Scientist: The target is a bacterial DUF4258 domain-containing protein: MAKIGWIEKIRHGFEADSVLYTRHAKIEMETEEFGRIFDNEVYEAVCKGEVIEEYPDDRPYPSVLILGMTTIARPLHIVCAYNADEDMAIVITVYQPDPELWIDFKRRKRS

The starting nanobody, numbered sequentially along its chain, is: DVQLQASGGGSVQAGGSLRLSCVASQNILDFWYVGWYRQVPGSQRERVALIGDTKIKYAGSVEGRFTISRDNAKNSIYLQMNNLKPEDSAVYYCRAVDYSDYWGQGTQVTVSS

Folding the sequences together gives this model.
């Protein structure tokens, strides 16, 4: 079962402008195959998105995979951790899910 | 296998300045963020400053006096400490964070009144 509390903490981070984007995430956003992803799109997707995978063993912070839609119905996948000590969300990975790899943007296709 | 080596500590009179350095064994841009922490005996380590690509944070007690920076070509992180006060005396540690948590050896800062 997903731990729903993480999404609310991550959303609070975004609302408070307490978000750190990793260099990897910014590069992915700039080079996204389906079109550049902007910071406001990540915000939109996180605010209304849902956790579709959890990575509880990630250290030093557990992380989650969020599926969210932008206001123009663009699907985004966002891997995000939460640093409770700093009350800060960390955006680790951002991309638009490839329908060749994902069913309904939520389930990985088997390979 | 990440190694962080802090240096630059020492003794200084109140009002003085010091610059701490920390050299990482790998490209510091690969970390989510890096930072400086300090610890007085009997207390928990506290965050002094952190820096990532899109965020810098300072402890309120040092804001305006301390500046964190990095030199990516040298895999180095710096803390410029100005207008030092006796309460800044502590062991200072550099830290790097990605999927793991790495700490350097401390460097002692002693500020005399």
């Amino acid at each position: 079962m997903a731990k729903i509390g993480w999404i609310e903490k991550i959303r609070h981070g975004f609302e408070a402008d307490s978000v750190l984007y990793t260099r990897h995430a910014k590069i992915e956003m700039e080079t996204e195959e389906f079109g550049r992803i902007f910071d406001n799109e990540v915000y939109e997707a996180v605010c209304k998105g849902e956790v579709i995978e959890e990575y509880p063993d990630d250290r030093p912070y557990p992380s989650v995979l969020i599926l969210g839609m932008t206001t123009i119905a663009r699907p985004l996948h966002i891997v995000c951790a939460y640093n409770a000590d700093e009350d800060m969300a960390i955006v680790i990975t951002v991309y638009q899910p490839d329908p060749e790899l994902w069913i309904d943007f939520k389930r990985r296709k088997r390979s | 296998d990440v190694q962080l080596q802090a240096s630059g500590g020492g003794s200084v009179q109140a009002g003085g300045s010091l610059r701490l350095s920390c050299v990482a064994s790998q490209n510091i841009l690969d970390f989510w963020y890096v930072g400086w922490y300090r610890q007085v005996p009997g207390s928990q380590r506290e965050r002094v400053a952190l820096i990532g690509d899109t965020k810098i944070k300072y402890a309120g007690s040092v804001e305006g006096r301390f500046t964190i920076s990095r030199d990516n070509a040298k895999n180095s992180i710096y803390l410029q400490m100005n207008n030092l006060k006796p309460e800044d005396s502590a062991v200072y540690y550099c830290r790097a964070v990605d999927y793991s948590d790495y700490w350097g050896q401390g460097t002692q800062v002693t500020v005399s009144s």

How does it sit?

Colleague: Its CDR1 and CDR2 loops cover the target's Leu20 to Arg23, while CDR3 reaches target Pro60 and Ile92. The binder's Lys57 and framework Arg47 form salt bridges with target Glu86. All structures and binding effects here are model predictions, and experiments might disagree.

Scientist: Take L29E with S100G. The binder's Leu29 rests against target Arg23, and Ser100 grazes target Arg59 and Pro60.

Colleague: This mutant ranks better and becomes the working design. Glu29 keeps the Arg23 contact and adds a salt bridge, the likeliest source of the gain. Gly100 stays peripheral, while binder Tyr99 picks up target Asp58.

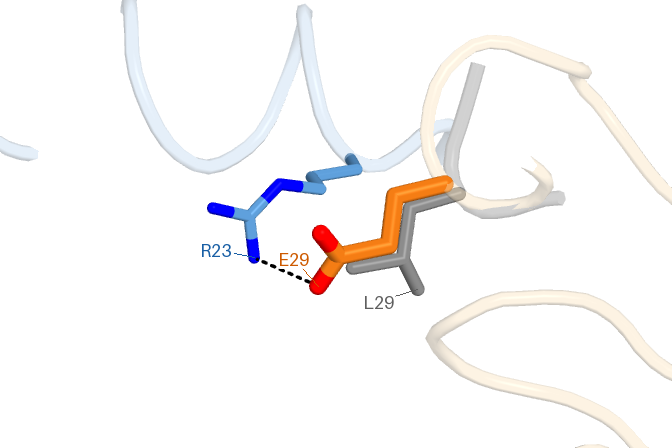
L29E beside Arg23, with the old side chain gray, the new one orange and target residues blue. Only one of the repeated predictions is pictured each time, with dashes for its possible hydrogen bonds; the description keeps to bonds found in a majority of the models.

Scientist: What about R95V and G100F? Both CDR3 residues skim target Pro60, with Arg95 also near target Tyr61.

Colleague: Predicted affinity falls steeply, and no reliable binding arrangement emerges. Such faint original contacts don't explain the drop.

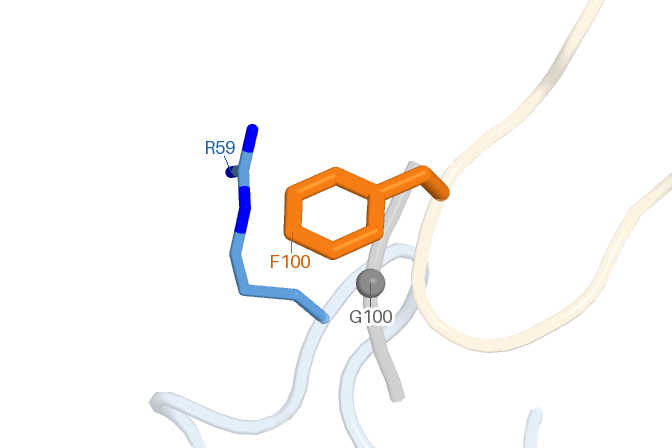
G100F with target Arg59.

Scientist: And L50Q with K57R? In CDR2, Leu50 leans on target Glu86, while Lys57 bonds to both its carboxylate and its backbone.

Colleague: The pair ranks far worse, with the nanobody's placement uncertain. Arginine preserves the charge, so either lysine's geometry or leucine's nonpolar surface may matter.

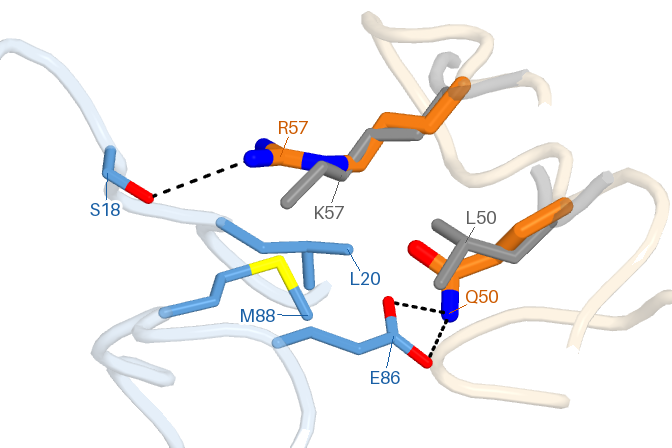
K57R and L50Q with target Ser18, Leu20, Glu86 and Met88.

Scientist: Consider Y33F and V97F. The binder's Tyr33 touches target Leu20 and hydrogen-bonds to target Tyr61 and Asn83, while Val97 meets target Pro60.

Colleague: They are predicted to be strongly deleterious. Phe33 touches target Leu20 and Met88 but lacks the hydroxyl for those bonds. Phe97 spreads onto Tyr61, Asn83 and Ile90, and binder Asp101 ends up near the like-charged target Asp85. The added contact apparently cannot repay the disrupted polar interactions.

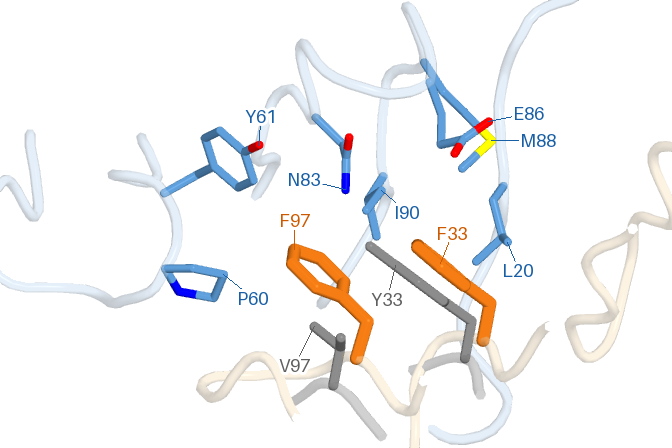
Y33F and V97F amid target Leu20, Pro60, Tyr61, Asn83, Glu86, Met88 and Ile90.

Scientist: How do G52N and T54Q fare? The binder's Gly52 brushes target Leu20. Thr54 touches target Tyr21 and Lys26 and hydrogen-bonds to Tyr21's backbone.

Colleague: They are predicted to be neutral, so the working design stands. Gln54 retains only Lys26, but Asn52 settles against Leu20 and takes over the backbone bond, which may offset the loss. Binder Asp53 trades packing against target Arg23 for a salt bridge.

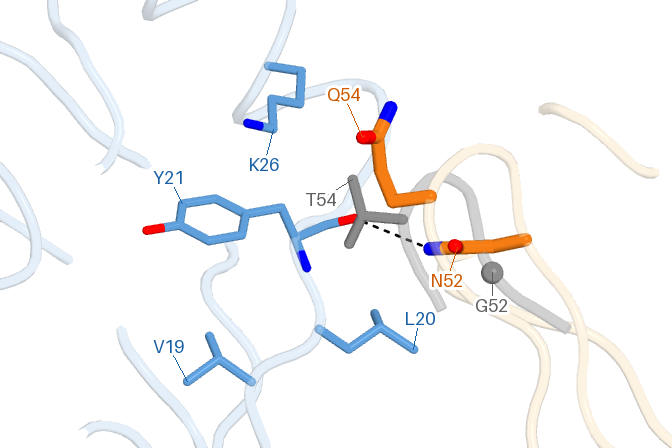
T54Q and G52N with target Val19, Leu20, Tyr21 and Lys26.

Scientist: What of V34T and D53E? The binder's Val34 has no lasting target contact, and Asp53 lies against target Arg23.

Colleague: This mutant comes out ahead in the prediction, and both mutations join the working design. Glu53 reaches target Thr22 as well as Arg23, although binder Tyr99 loses target Ile92. Glutamate's extra length plausibly helps. Thr34 stays off the interface, but an indirect contribution is possible.

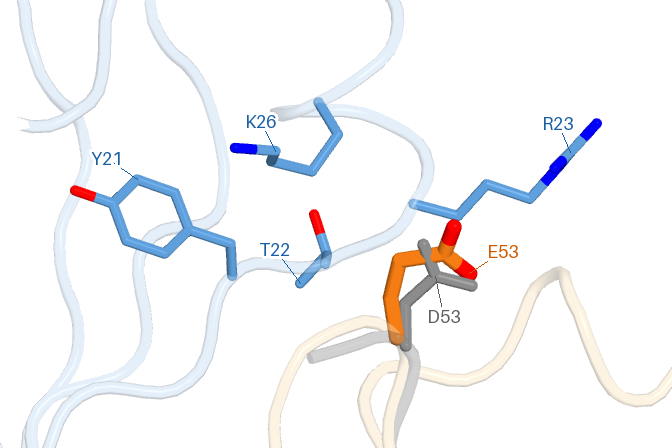
D53E with target Tyr21, Thr22, Arg23 and Lys26.

Scientist: Suppose we pair Y33L with V97F, replacing the binder's partner for target Tyr61 and Asn83 and its valine at target Pro60.

Colleague: That ranks far worse and yields no dependable complex. Leucine cannot make tyrosine's hydrogen bonds either, but both Tyr33 mutants carry Phe97, so the causes remain entangled.

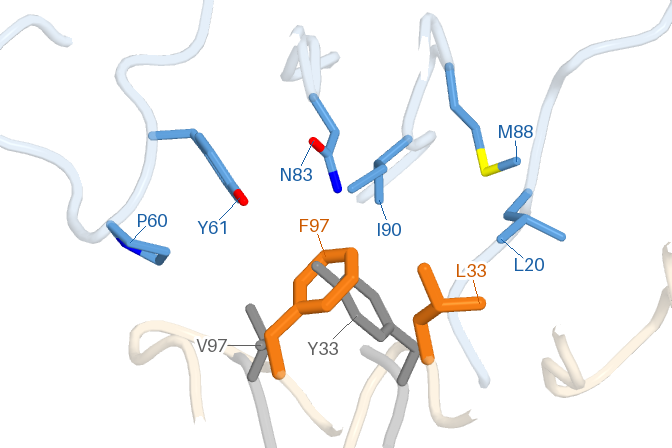
Y33L and V97F with target Leu20, Pro60, Tyr61, Asn83, Met88 and Ile90.

Scientist: And K55R with V97W? The binder's Lys55 touches target Leu20 and hydrogen-bonds to target Asp17's backbone, while Val97 contacts target Pro60.

Colleague: These are expected to hurt badly, and the binding mode is unresolved. Every aromatic substitution at 97 has accompanied a large drop, suggesting limited room, though Arg55 could also contribute.

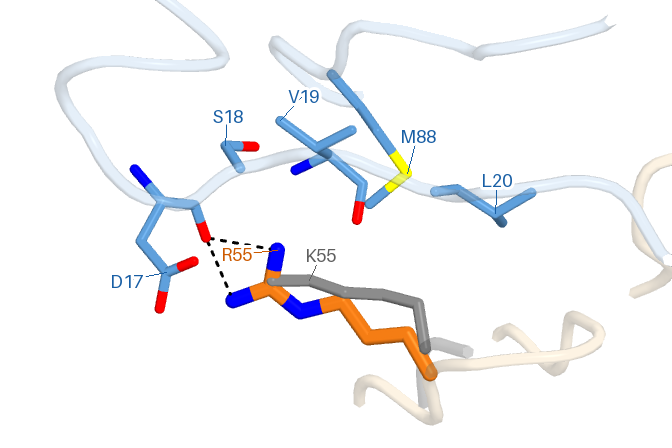
K55R with target Asp17, Ser18, Val19, Leu20 and Met88.

Scientist: What happens with the reversions E29L and E53D? Both binder glutamates touch target Arg23, with Glu29 forming a salt bridge and Glu53 also reaching target Thr22.

Colleague: Predicted affinity falls. Leu29 and Asp53 still touch Arg23, but the bridge and the Thr22 contact vanish. Since Thr34 and Gly100 remain, this supports the glutamates as a pair, without dividing the credit.

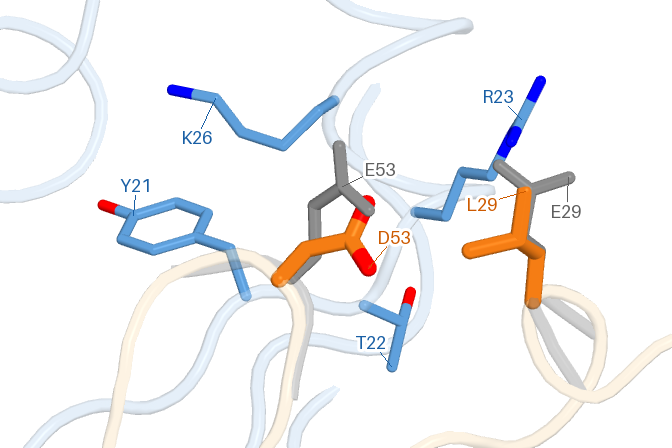
E53D and E29L with target Tyr21, Thr22, Arg23 and Lys26.

Scientist: How about W32L and K57N? The binder's Trp32 now covers target Thr22, Ile90 and Ile92, and Lys57 grips target Glu86.

Colleague: The mutant comes out far behind in the prediction, with no trustworthy placement. Leucine offers less hydrophobic surface, and asparagine cannot form a salt bridge. Either loss could be responsible.

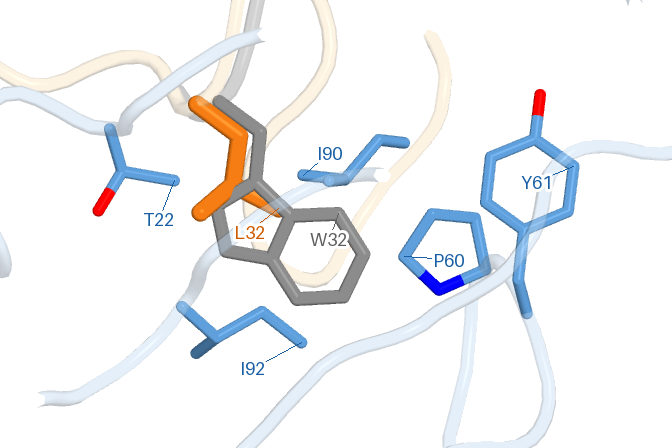
W32L with target Thr22, Pro60, Tyr61, Ile90 and Ile92.

Scientist: Take G52P with E53D. The binder's Gly52 just reaches target Leu20, and Glu53 spans target Thr22 and Arg23.

Colleague: It ranks far worse. Pro52 nestles against Leu20, but Asp53 only grazes target Tyr21, and binder Thr54 loses its backbone bond and its contacts with target Tyr21 and Lys26. Asp53 coexisted with those interactions earlier, so proline's rigidity probably distorts the loop.

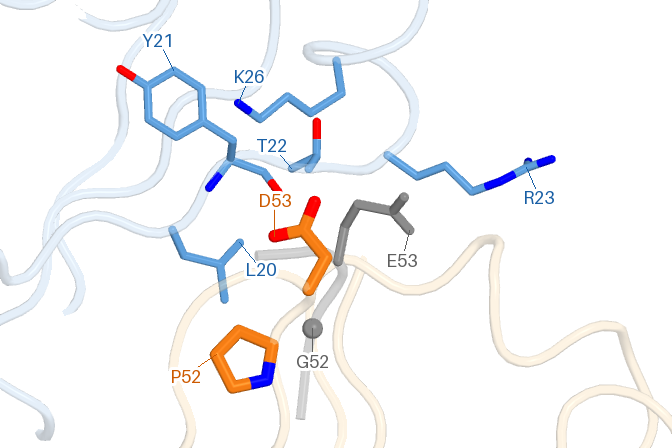
E53D and G52P with target Leu20, Tyr21, Thr22, Arg23 and Lys26.

Scientist: What about E29K and L50Y? The binder's Glu29 pairs with target Arg23, and Leu50 adjoins target Glu86.

Colleague: Predicted affinity falls sharply. Lys29 puts a positive charge beside Arg23, presumably turning attraction into repulsion. Tyr50 adds target Leu20 and Met88, but its bulk may displace its neighbors: binder Lys55 loses Leu20, and Lys57 loses its bond to Glu86's backbone.

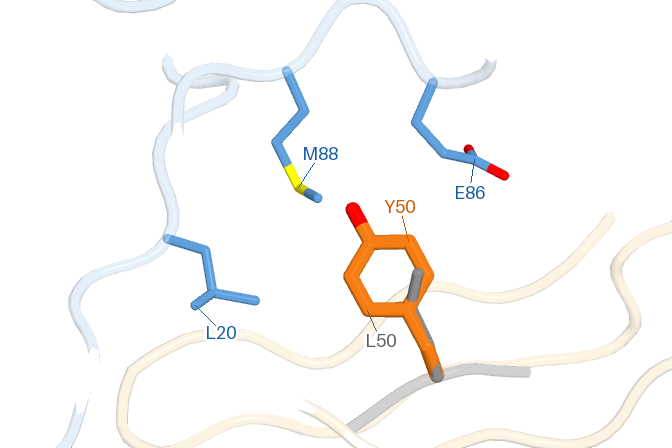
L50Y with target Leu20, Glu86 and Met88.

Scientist: And L50K with K57N? Both original binder residues contact target Glu86, Lys57 through a salt bridge and a backbone bond.

Colleague: This is predicted to be highly deleterious, and the docking is uncertain. A lysine at 50 apparently cannot stand in for Leu50 and Lys57 together.

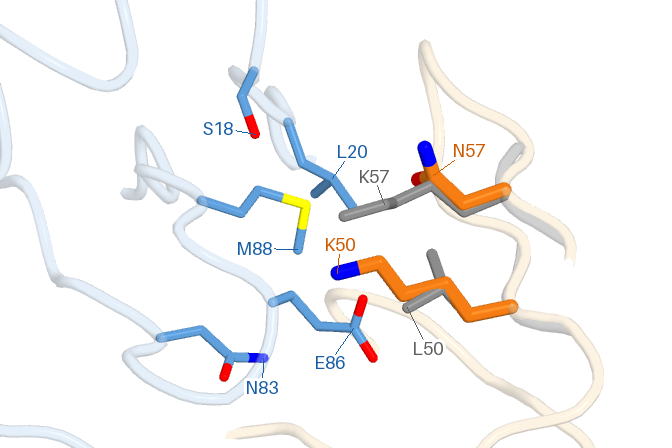
L50K and K57N, laid onto the earlier design's pose, with target Ser18, Leu20, Asn83, Glu86 and Met88.

Scientist: Consider T54A and D98Y. The binder's Thr54 bonds to target Tyr21's backbone and touches target Lys26, while Asp98 skirts target Arg59 and Pro60.

Colleague: They are expected to hurt considerably. Neither new residue holds a stable target contact. Alanine lacks threonine's hydroxyl, and no Asn52 is present to replace the bond. That is a likely cause, though Tyr98 may share the blame.

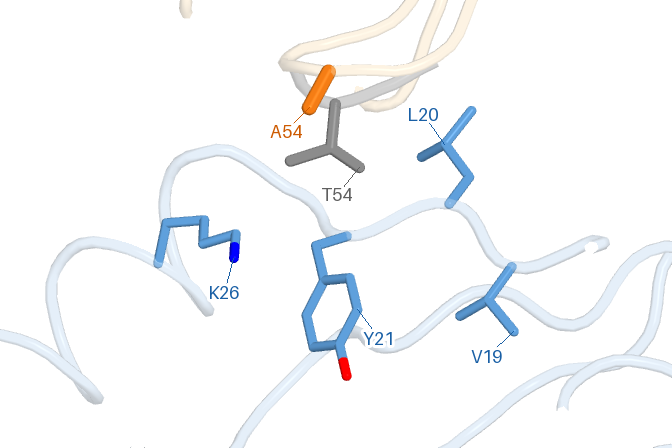
T54A with target Val19, Leu20, Tyr21 and Lys26.

Scientist: What do G52H and G100L do? These binder glycines lightly touch target Leu20 and the target's Arg59–Pro60 stretch, respectively.

Colleague: The mutant ranks far worse. Leu100 stays peripheral, while His52 contacts Leu20 and takes the bond to target Tyr21's backbone from binder Thr54. Binder Asp30 gains a salt bridge to target Arg23, but Glu53 loses Arg23 and Leu50 loses target Glu86. The ring may unsettle CDR2 more than asparagine did.

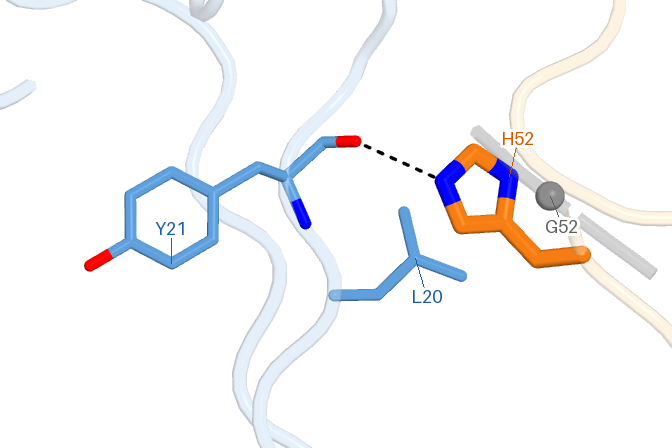
G52H with target Leu20 and Tyr21.

Scientist: And W32F with D101I? The binder's Trp32 lies across target Thr22, Ile90 and Ile92, while Asp101 now scarcely reaches target Pro60.

Colleague: It comes out behind in the prediction. Ile101 makes fuller contact with Pro60, but Phe32 no longer reaches Ile90. The smaller ring probably covers this hydrophobic patch less well, though the mutations aren't separated.

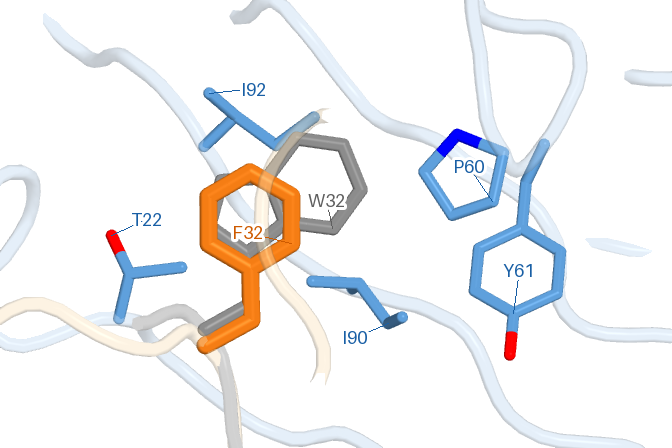
W32F with target Thr22, Pro60, Tyr61, Ile90 and Ile92.

Scientist: Which design is best overall?

Colleague: The one carrying L29E, V34T, D53E and S100G. It ranks far better than the start, with a confidently predicted interface. Its sequence is: DVQLQASGGGSVQAGGSLRLSCVASQNIEDFWYTGWYRQVPGSQRERVALIGETKIKYAGSVEGRFTISRDNAKNSIYLQMNNLKPEDSAVYYCRAVDYGDYWGQGTQVTVSS

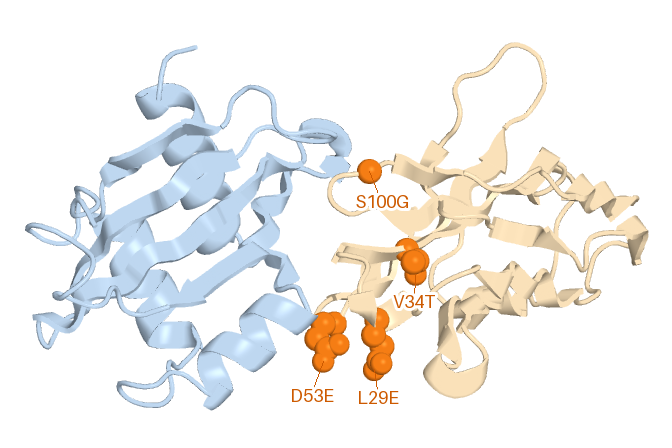
The final complex, with the target pale blue, the binder pale orange and side chains that differ from the start as orange spheres.

Scientist: So what does this target want from a binder?

Colleague: The predictions favor glutamates at binder positions 29 and 53 around target Arg23, and Arg47 and Lys57 opposite target Glu86, with nonpolar Leu50 alongside. They favor broad Trp32 over the target's isoleucines, Tyr33 hydrogen-bonding to target Tyr61 and Asn83, and compact Val97 at target Pro60. Binder Lys55 bonds to the backbone of target Asp17, and that of target Tyr21 seems to need a partner too, such as Thr54.

They disfavor positive charge beside Arg23, losing those hydrogen bonds, aromatic rings at 50 or 97, proline or histidine at 52, and bulk at 100. Because the mutations came in pairs, each preference for an individual position remains an inference.